The starting design is a 63-residue minibinder whose two helices lie against a helical face of rubrerythrin from Gammaproteobacteria.

Target sequence: MSSDQSRIIESLVEFLAHALELEEASVEHYEELADSMEIHNNPQVAELFRRMAGFSQEHANQVRVRAEGLELPEISPWEFKWTCPGSPESSCMEEAHYLMNTAQALQIALFNEIRGRDFYLQVAETSPDVNVRWQAQEMVEEEALHVKMLEEWLQEVEVEVETPLEDLDPPNSPE

Starting design: MSKKFESLIKALLKRIENFLEKIIELEEKGNDEKNEKLIEFYWKQVMLYLEMVIIILKKLKKQ

Backbone model:
């Protein structure tokens, strides 16, 4: 009945499958960024990223509870793999994280939190299922706080470091 | 800059308050298994948001 297209998610099972993949990707990538920040002696930002991973882990756990007894469709894990600003190529995460500075790590996290928020927002606006819309809206509110947190942290780091990285504008946020 | 973090702390605290209100409402409706699981989820959310507030406070204290 429902389309498999990611822009219109009409069923609970389809929503849960996409949400699980999105949240699991976030856990993995936040832990990778946290490891990188520890290697670069930035324990405050590492702790921030580990807490962000904690939010995603708990939501993945809740999706699994809601999915008990349901058979979720397979979703490509590459659909939610994190990417770098200005490049849709997901390989940038694998190649850059050992050389990544604090501002770059925050920019990657911010970019991908916006992607996650936009996914949940689209579901909240378009799903015909009121329960799915309510669940998605709760995630929009949480992701918006994560976006604000990362924006404020990034702004402070950029003020502290006057480097050539200011020549690279971050991607525009949705209006 | 510290004013923006203060505003963020206030937003996080308001979210904690909202989750606590949901817990109270569920407890007033009486206990069943569905409500118990939802109450547990809301408590985990409260704890996660509190940890985020603590991270911000540690940052502000070092400044």
């Amino acid at each position: 009945m429902s389309s498999d297209q990611s822009r219109i998610i009409e069923s609970l099972v389809e929503f849960l499958a996409h949400a699980l993949e999105l949240e699991e990707a976030s856990v993995e990538h936040y832990e990778e960024l946290a490891d990188s920040m520890e290697i670069h002696n930035n324990p405050q930002v590492a702790e921030l990223f580990r807490r962000m991973a904690g939010f995603s882990q708990e939501h993945a756990n809740q999706v699994r509870v809601r999915a008990e007894g349901l058979e979720l469709p397979e979703i490509s894990p590459w659909e939610f793999k994190w990417t770098c600003p200005g490049s849709p190529e997901s390989s940038c995460m694998e190649e850059a994280h050992y050389l990544m500075n604090t501002a770059q790590a925050l920019q990657i996290a911010l970019f991908n939190e916006i992607r996650g928020r936009d996914f949940y927002l689209q579901v909240a606006e378009t799903s015909p299922d009121v329960n799915v819309r309510w669940q998605a809206q709760e995630m929009v509110e949480e992701e918006a706080l994560h976006v604000k947190m990362l924006e404020e942290w990034l702004q402070e780091v950029e003020v502290e470091v006057e480097t050539p990285l200011e020549d690279l504008d971050p991607p525009n946020s949705p209006e | 800059m510290s004013k923006k973090f203060e505003s963020l702390i206030k937003a996080l605290l308001k979210r904690i308050e909202n989750f606590l209100e949901k817990i109270i409402e569920l407890e007033e409706k009486g206990n069943d298994e569905k409500n118990e699981k939802l109450i547990e989820f809301y408590w985990k959310q409260v704890m996660l948001y509190l940890e985020m507030v603590i991270i911000i406070l540690k940052k502000l204290k070092k400044q």

Binder helix 1 runs along the target from Glu138 to Glu156, pairing basic side chains with glutamates. Helix 2 covers a nonpolar patch around target Phe55, Met149 and Trp153. All structures here are modeled, so every effect on binding is a prediction rather than a measurement. Each candidate is compared with the parent sequence, the best design so far, and its mutations carry forward only if it ranks better.

## Candidate 1: K4Y/Q45T/E51W/K62H

Binder Lys4 rests on target Glu152, and Glu51 forms a salt bridge with target Arg51, while Gln45 and Lys62 only graze the target. The candidate ranks far worse. It has no reliably modeled placement, so contacts cannot explain the result, though removing the salt bridge may contribute.

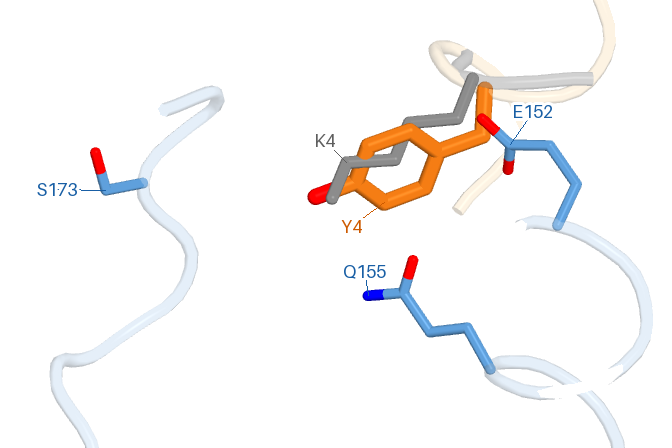
K4Y near target Glu152 and Gln155, with the old side chain gray, the new one orange and target residues blue. These views use one predicted model apiece and draw its polar contacts as dashes; the discussion ignores those that don't recur across predictions.

## Candidate 2: Q63R

The binder's terminal Gln63 hydrogen-bonds to target Glu156. With arginine there, the predicted effect is neutral. A salt bridge replaces the hydrogen bond, perhaps an even trade at a flexible chain end.

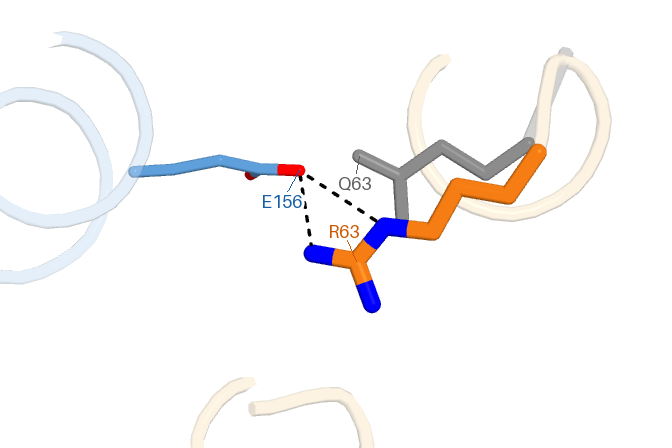
Q63R beside target Glu156.

## Candidate 3: L8A/K44R

Binder Leu8 lies against target Lys148 and Met149, and Lys44 against target Glu58. These mutations are predicted to impair binding. Arg44 adds a salt bridge to that glutamate, but Ala8 scarcely reaches the target, and binder Lys22 loses its bridge to target Glu138. Lost nonpolar contact may outweigh the gain.

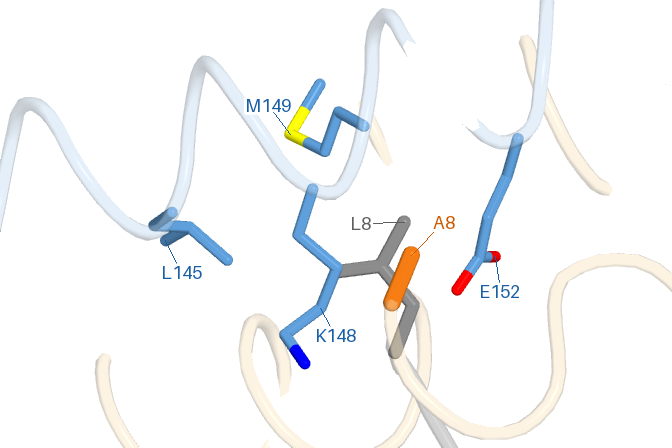
L8A among target Leu145, Lys148, Met149 and Glu152.

## Candidate 4: K59H

Binder Lys59 leans on target Trp153 and pairs with target Glu156. Histidine is superior by the score, and K59H enters the parent sequence. The ring keeps both neighbors and hydrogen-bonds to target Gln44 and Glu156, probably helping by linking two target helices.

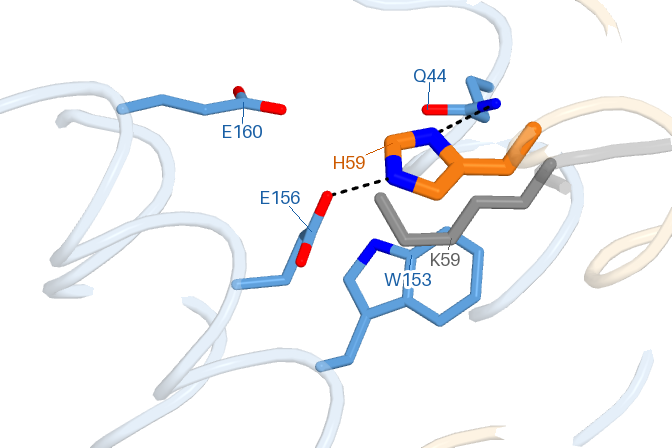
K59H with target Gln44, Trp153 and Glu156.

## Candidate 5: L8I/F41Y

Binder Leu8 contacts target Lys148, Met149 and Glu152, while Phe41 covers target Glu58, His59 and Gln62. The pair ranks worse. Ile8 keeps its partners, but Tyr41 retains only target Gln62, and binder Leu12 and Tyr49 leave target Leu145. This suggests a shifted fit, attributable to neither mutation alone.

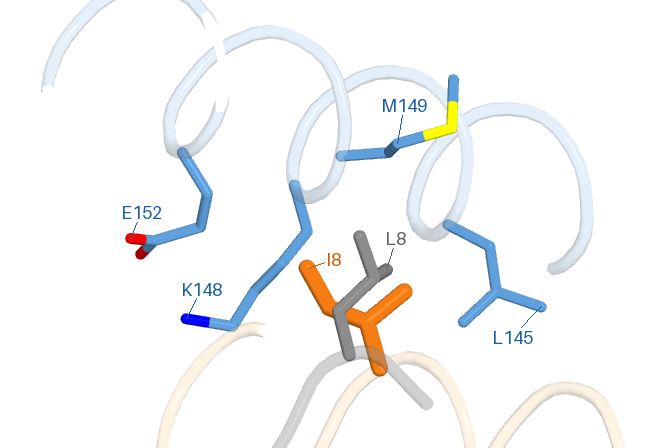
L8I near target Lys148, Met149 and Glu152.

## Candidate 6: F5N/L48F

Binder Phe5 sits against target Trp153 and Glu156, and binder Leu48 against target Gly54, Phe55 and Glu58. The predicted effect is strongly negative. No dependable arrangement of the complex emerges. Losing an aromatic contact and crowding a close-fitting site are both plausible causes.

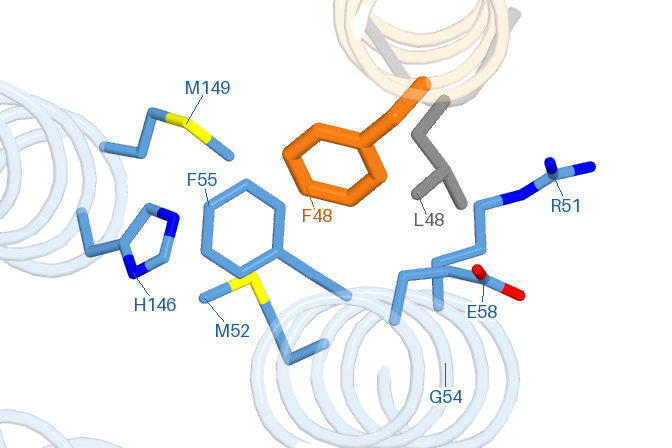
L48F facing target Gly54, Phe55 and Glu58.

## Candidate 7: I55R

Binder Ile55 touches target Glu47, Arg51 and Trp153. Arginine is far inferior by the score. It gains a salt bridge to target Glu47 and a hydrogen bond to the backbone of target Gln44, but gives up the other two neighbors. A positive charge beside target Arg51 may cost more than these bonds return.

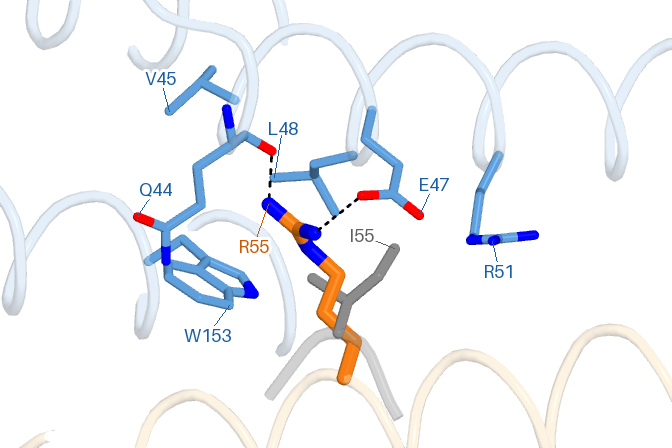
I55R among target Gln44, Glu47, Arg51 and Trp153.

## Candidate 8: L12F/F41Y/V46I/K61A

Binder Leu12 meets target Leu145, and Phe41 covers target Glu58, His59 and Gln62. Binder Val46 and Lys61 make no lasting target contact. The combination is predicted to improve binding, and all four mutations carry forward. Phe12 reaches target Met149 as well as Leu145, while Tyr41 keeps the old ring's partners. Broader nonpolar coverage is a likely reason, although no mutation is isolated.

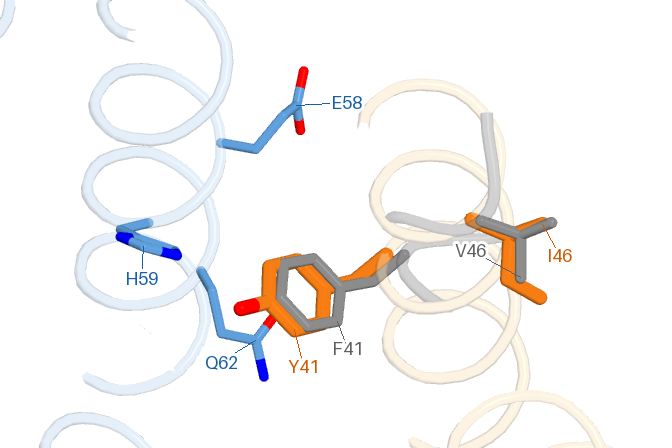
F41Y and V46I, with target Glu58, His59 and Gln62.

## Candidate 9: S2N

Binder Ser2 has no regular partner on the target. Asparagine leaves the ranking essentially unchanged. It finds no partner either, which probably explains the indifference.

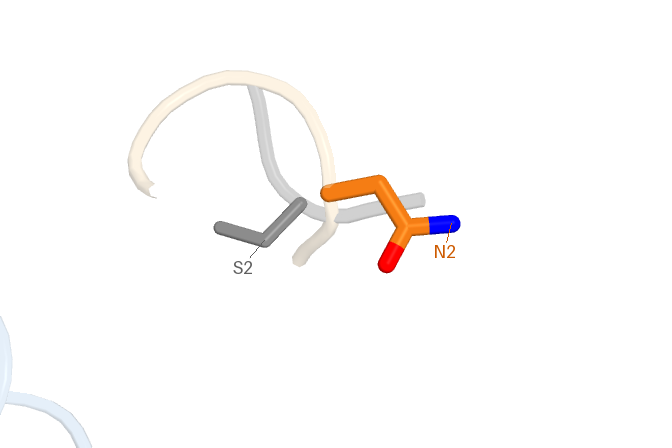
S2N, with no target residue close enough to draw.

## Candidate 10: Y41F/Y42W

Binder Tyr41 lies over target Glu58, His59 and Gln62, and Tyr42 hydrogen-bonds to target Glu138. This candidate is inferior by the score. Phe41 preserves its contacts, whereas Trp42 makes no stable ones, suggesting that the lost hydrogen bond matters.

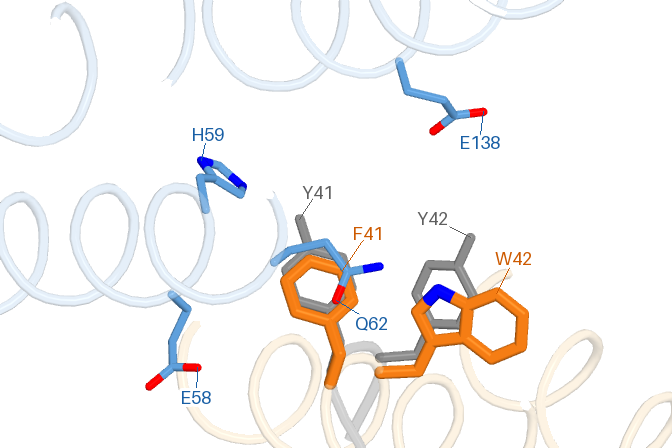
Y41F/Y42W with target Glu58, His59, Gln62 and Glu138.

## Candidate 11: F19Y

Binder Phe19 only brushes target Glu138 and Glu142. Tyrosine ranks about level with the parent sequence. Its hydroxyl bonds to target Glu142, perhaps just repaying the cost of shedding water.

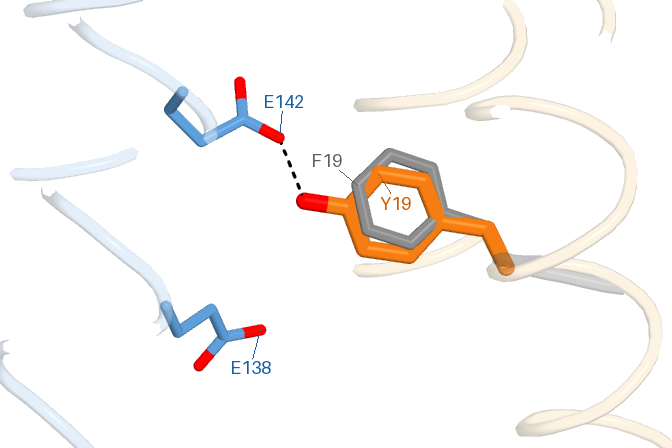
F19Y near target Glu138 and Glu142.

## Candidate 12: K14E/L38D

Binder Lys14 stays clear of the target, and Leu38 skims target Gln62. Predicted binding hardly changes. Glu14 remains unengaged, and Asp38 hydrogen-bonds to that glutamine, possibly too near the exposed edge to add much.

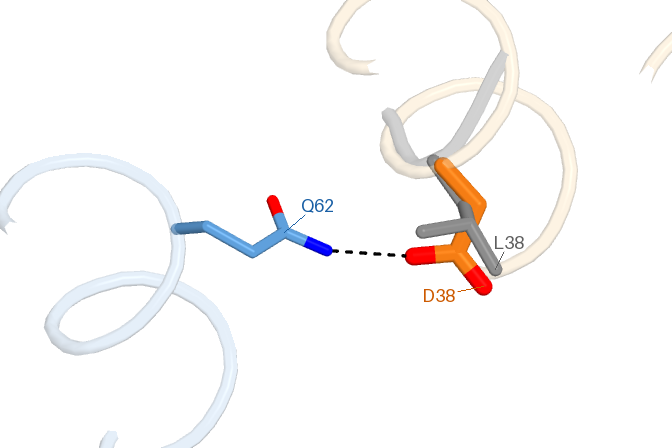
L38D beside target Gln62.

## Candidate 13: I55T

Binder Ile55 now contacts target Glu47, Leu48 and Arg51. The predicted effect of threonine is neutral. Its hydrogen bonds to target Glu47 and Arg51 seem to offset the reduced nonpolar contact, without introducing a charge.

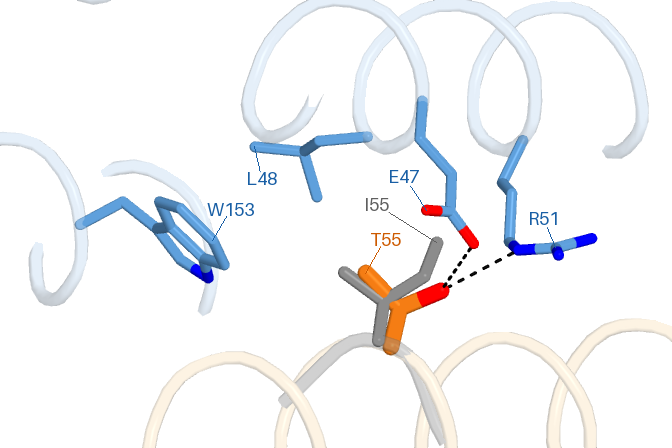
I55T with target Glu47, Leu48 and Arg51.

## Candidate 14: M1S/Q45L

Binder Met1 has no persistent target contact, and Gln45 lightly touches target Phe55, Glu58, His59 and Glu142. The predicted effect is positive, so both mutations join the parent sequence. Leu45 settles against target Phe55 and His59, and binder Tyr41 gains a hydrogen bond to that histidine. Binder Arg15 and Lys22 also form bridges to target Glu138. Leucine plausibly suits the two rings better than a polar amide does, but Ser1, which grazes the target, may contribute too.

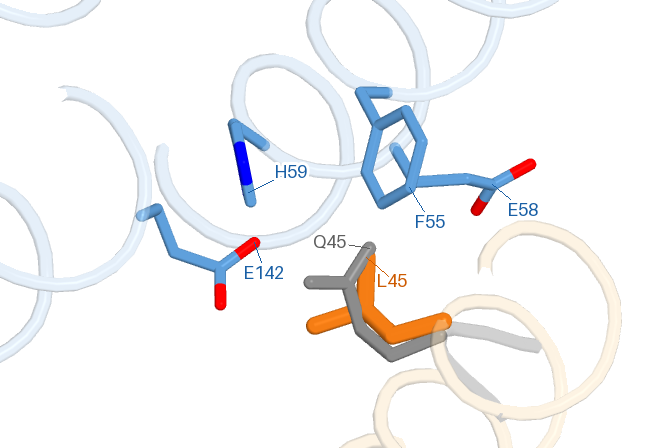
Q45L among target Phe55, Glu58, His59 and Glu142.

## Candidate 15: L8I

Binder Leu8 now rests on target Met149. Tried alone, isoleucine ranks about the same. It keeps that contact and adds target Glu152, so either side chain appears large enough in this background.

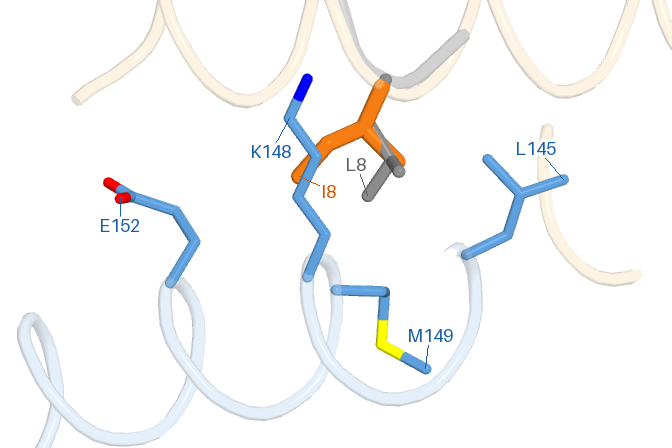
L8I beside target Met149 and Glu152.

## Candidate 16: F5Y/M52N

Binder Phe5 contacts target Glu152, Trp153 and Glu156, while binder Met52 nestles among target Leu48, Arg51, Phe55 and Met149. The mutations are predicted to impair binding. Tyr5 largely disengages, and Asn52 keeps only target Arg51. Added polarity probably suits these sites poorly, though the two effects cannot be separated.

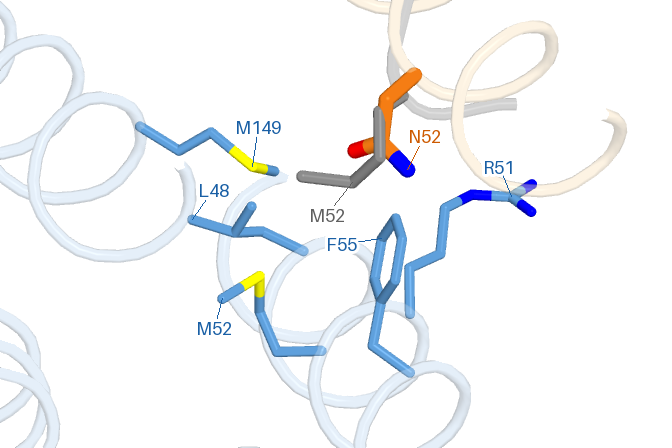
M52N among target Leu48, Arg51, Phe55 and Met149.

## Candidate 17: I55F

Binder Ile55 lies against target Glu47 and Arg51. Phenylalanine is comparable by the score. Its ring also reaches target Gln44, Leu48 and Trp153, but binder Leu45 loses target Phe55 and some polar bonds rearrange, so gains and losses may cancel.

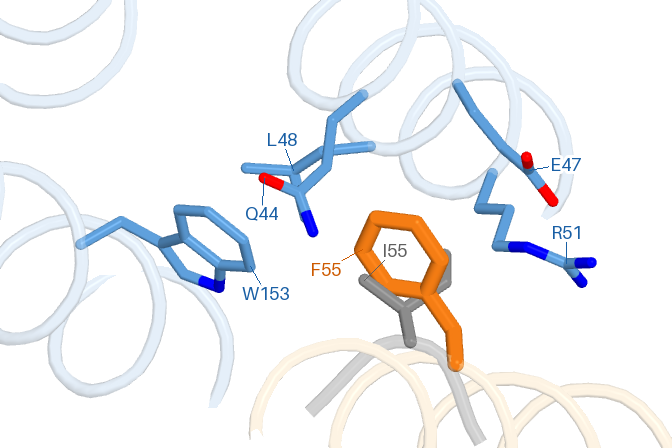
I55F with target Gln44, Glu47, Leu48, Arg51 and Trp153.

## Candidate 18: L48V

Binder Leu48 covers target Gly54 and Phe55. Valine ranks worse. It touches only the phenylalanine, and the salt bridges to target Glu138 disappear. Leucine seems to have the length and shape to fill the space over the glycine.

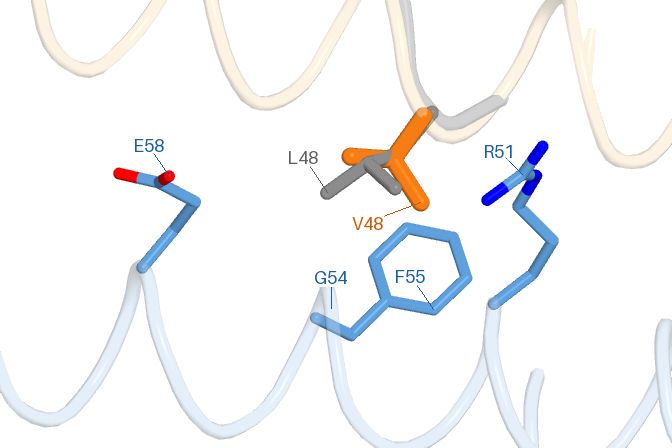
L48V facing target Gly54 and Phe55.

## What the target favors

The best design is candidate 14, which carries M1S/L12F/F41Y/Q45L/V46I/K59H/K61A. It ranks far better than the start, and its interface is modeled with confidence.

Final design: SSKKFESLIKAFLKRIENFLEKIIELEEKGNDEKNEKLIEYYWKLIMLYLEMVIIILKHLAKQ

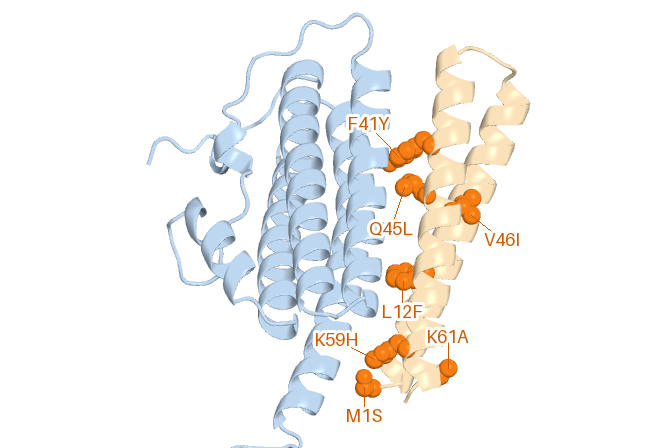
The final complex, with the target pale blue, the binder pale orange and side chains that differ from the start as orange spheres.

The predictions favor a nonpolar center, with binder Phe5, Leu8, Phe12, Leu45, Leu48, Tyr49, Met52 and Ile56 covering target Phe55, Leu145, Met149 and Trp153. Around it, binder Arg15 and Lys22 meet the acidic patch near target Glu138, binder Glu51 pairs with target Arg51, and binder Tyr41 hydrogen-bonds to target His59. Histidine at binder position 59, linking target Gln44 and Glu156, is the only gain traced to a single mutation.

On the binder, position 8 accepts leucine or isoleucine, and position 55 accepts isoleucine, threonine or phenylalanine but disfavors arginine. The predictions also argue against shortening binder Leu48 and, on the weaker evidence of combined mutations, against enlarging it, shrinking Leu8, making Phe5 or Met52 more polar, or replacing Tyr42 or Glu51 with tryptophan. An extra hydrogen bond or salt bridge at the rim seldom improves predicted binding by itself.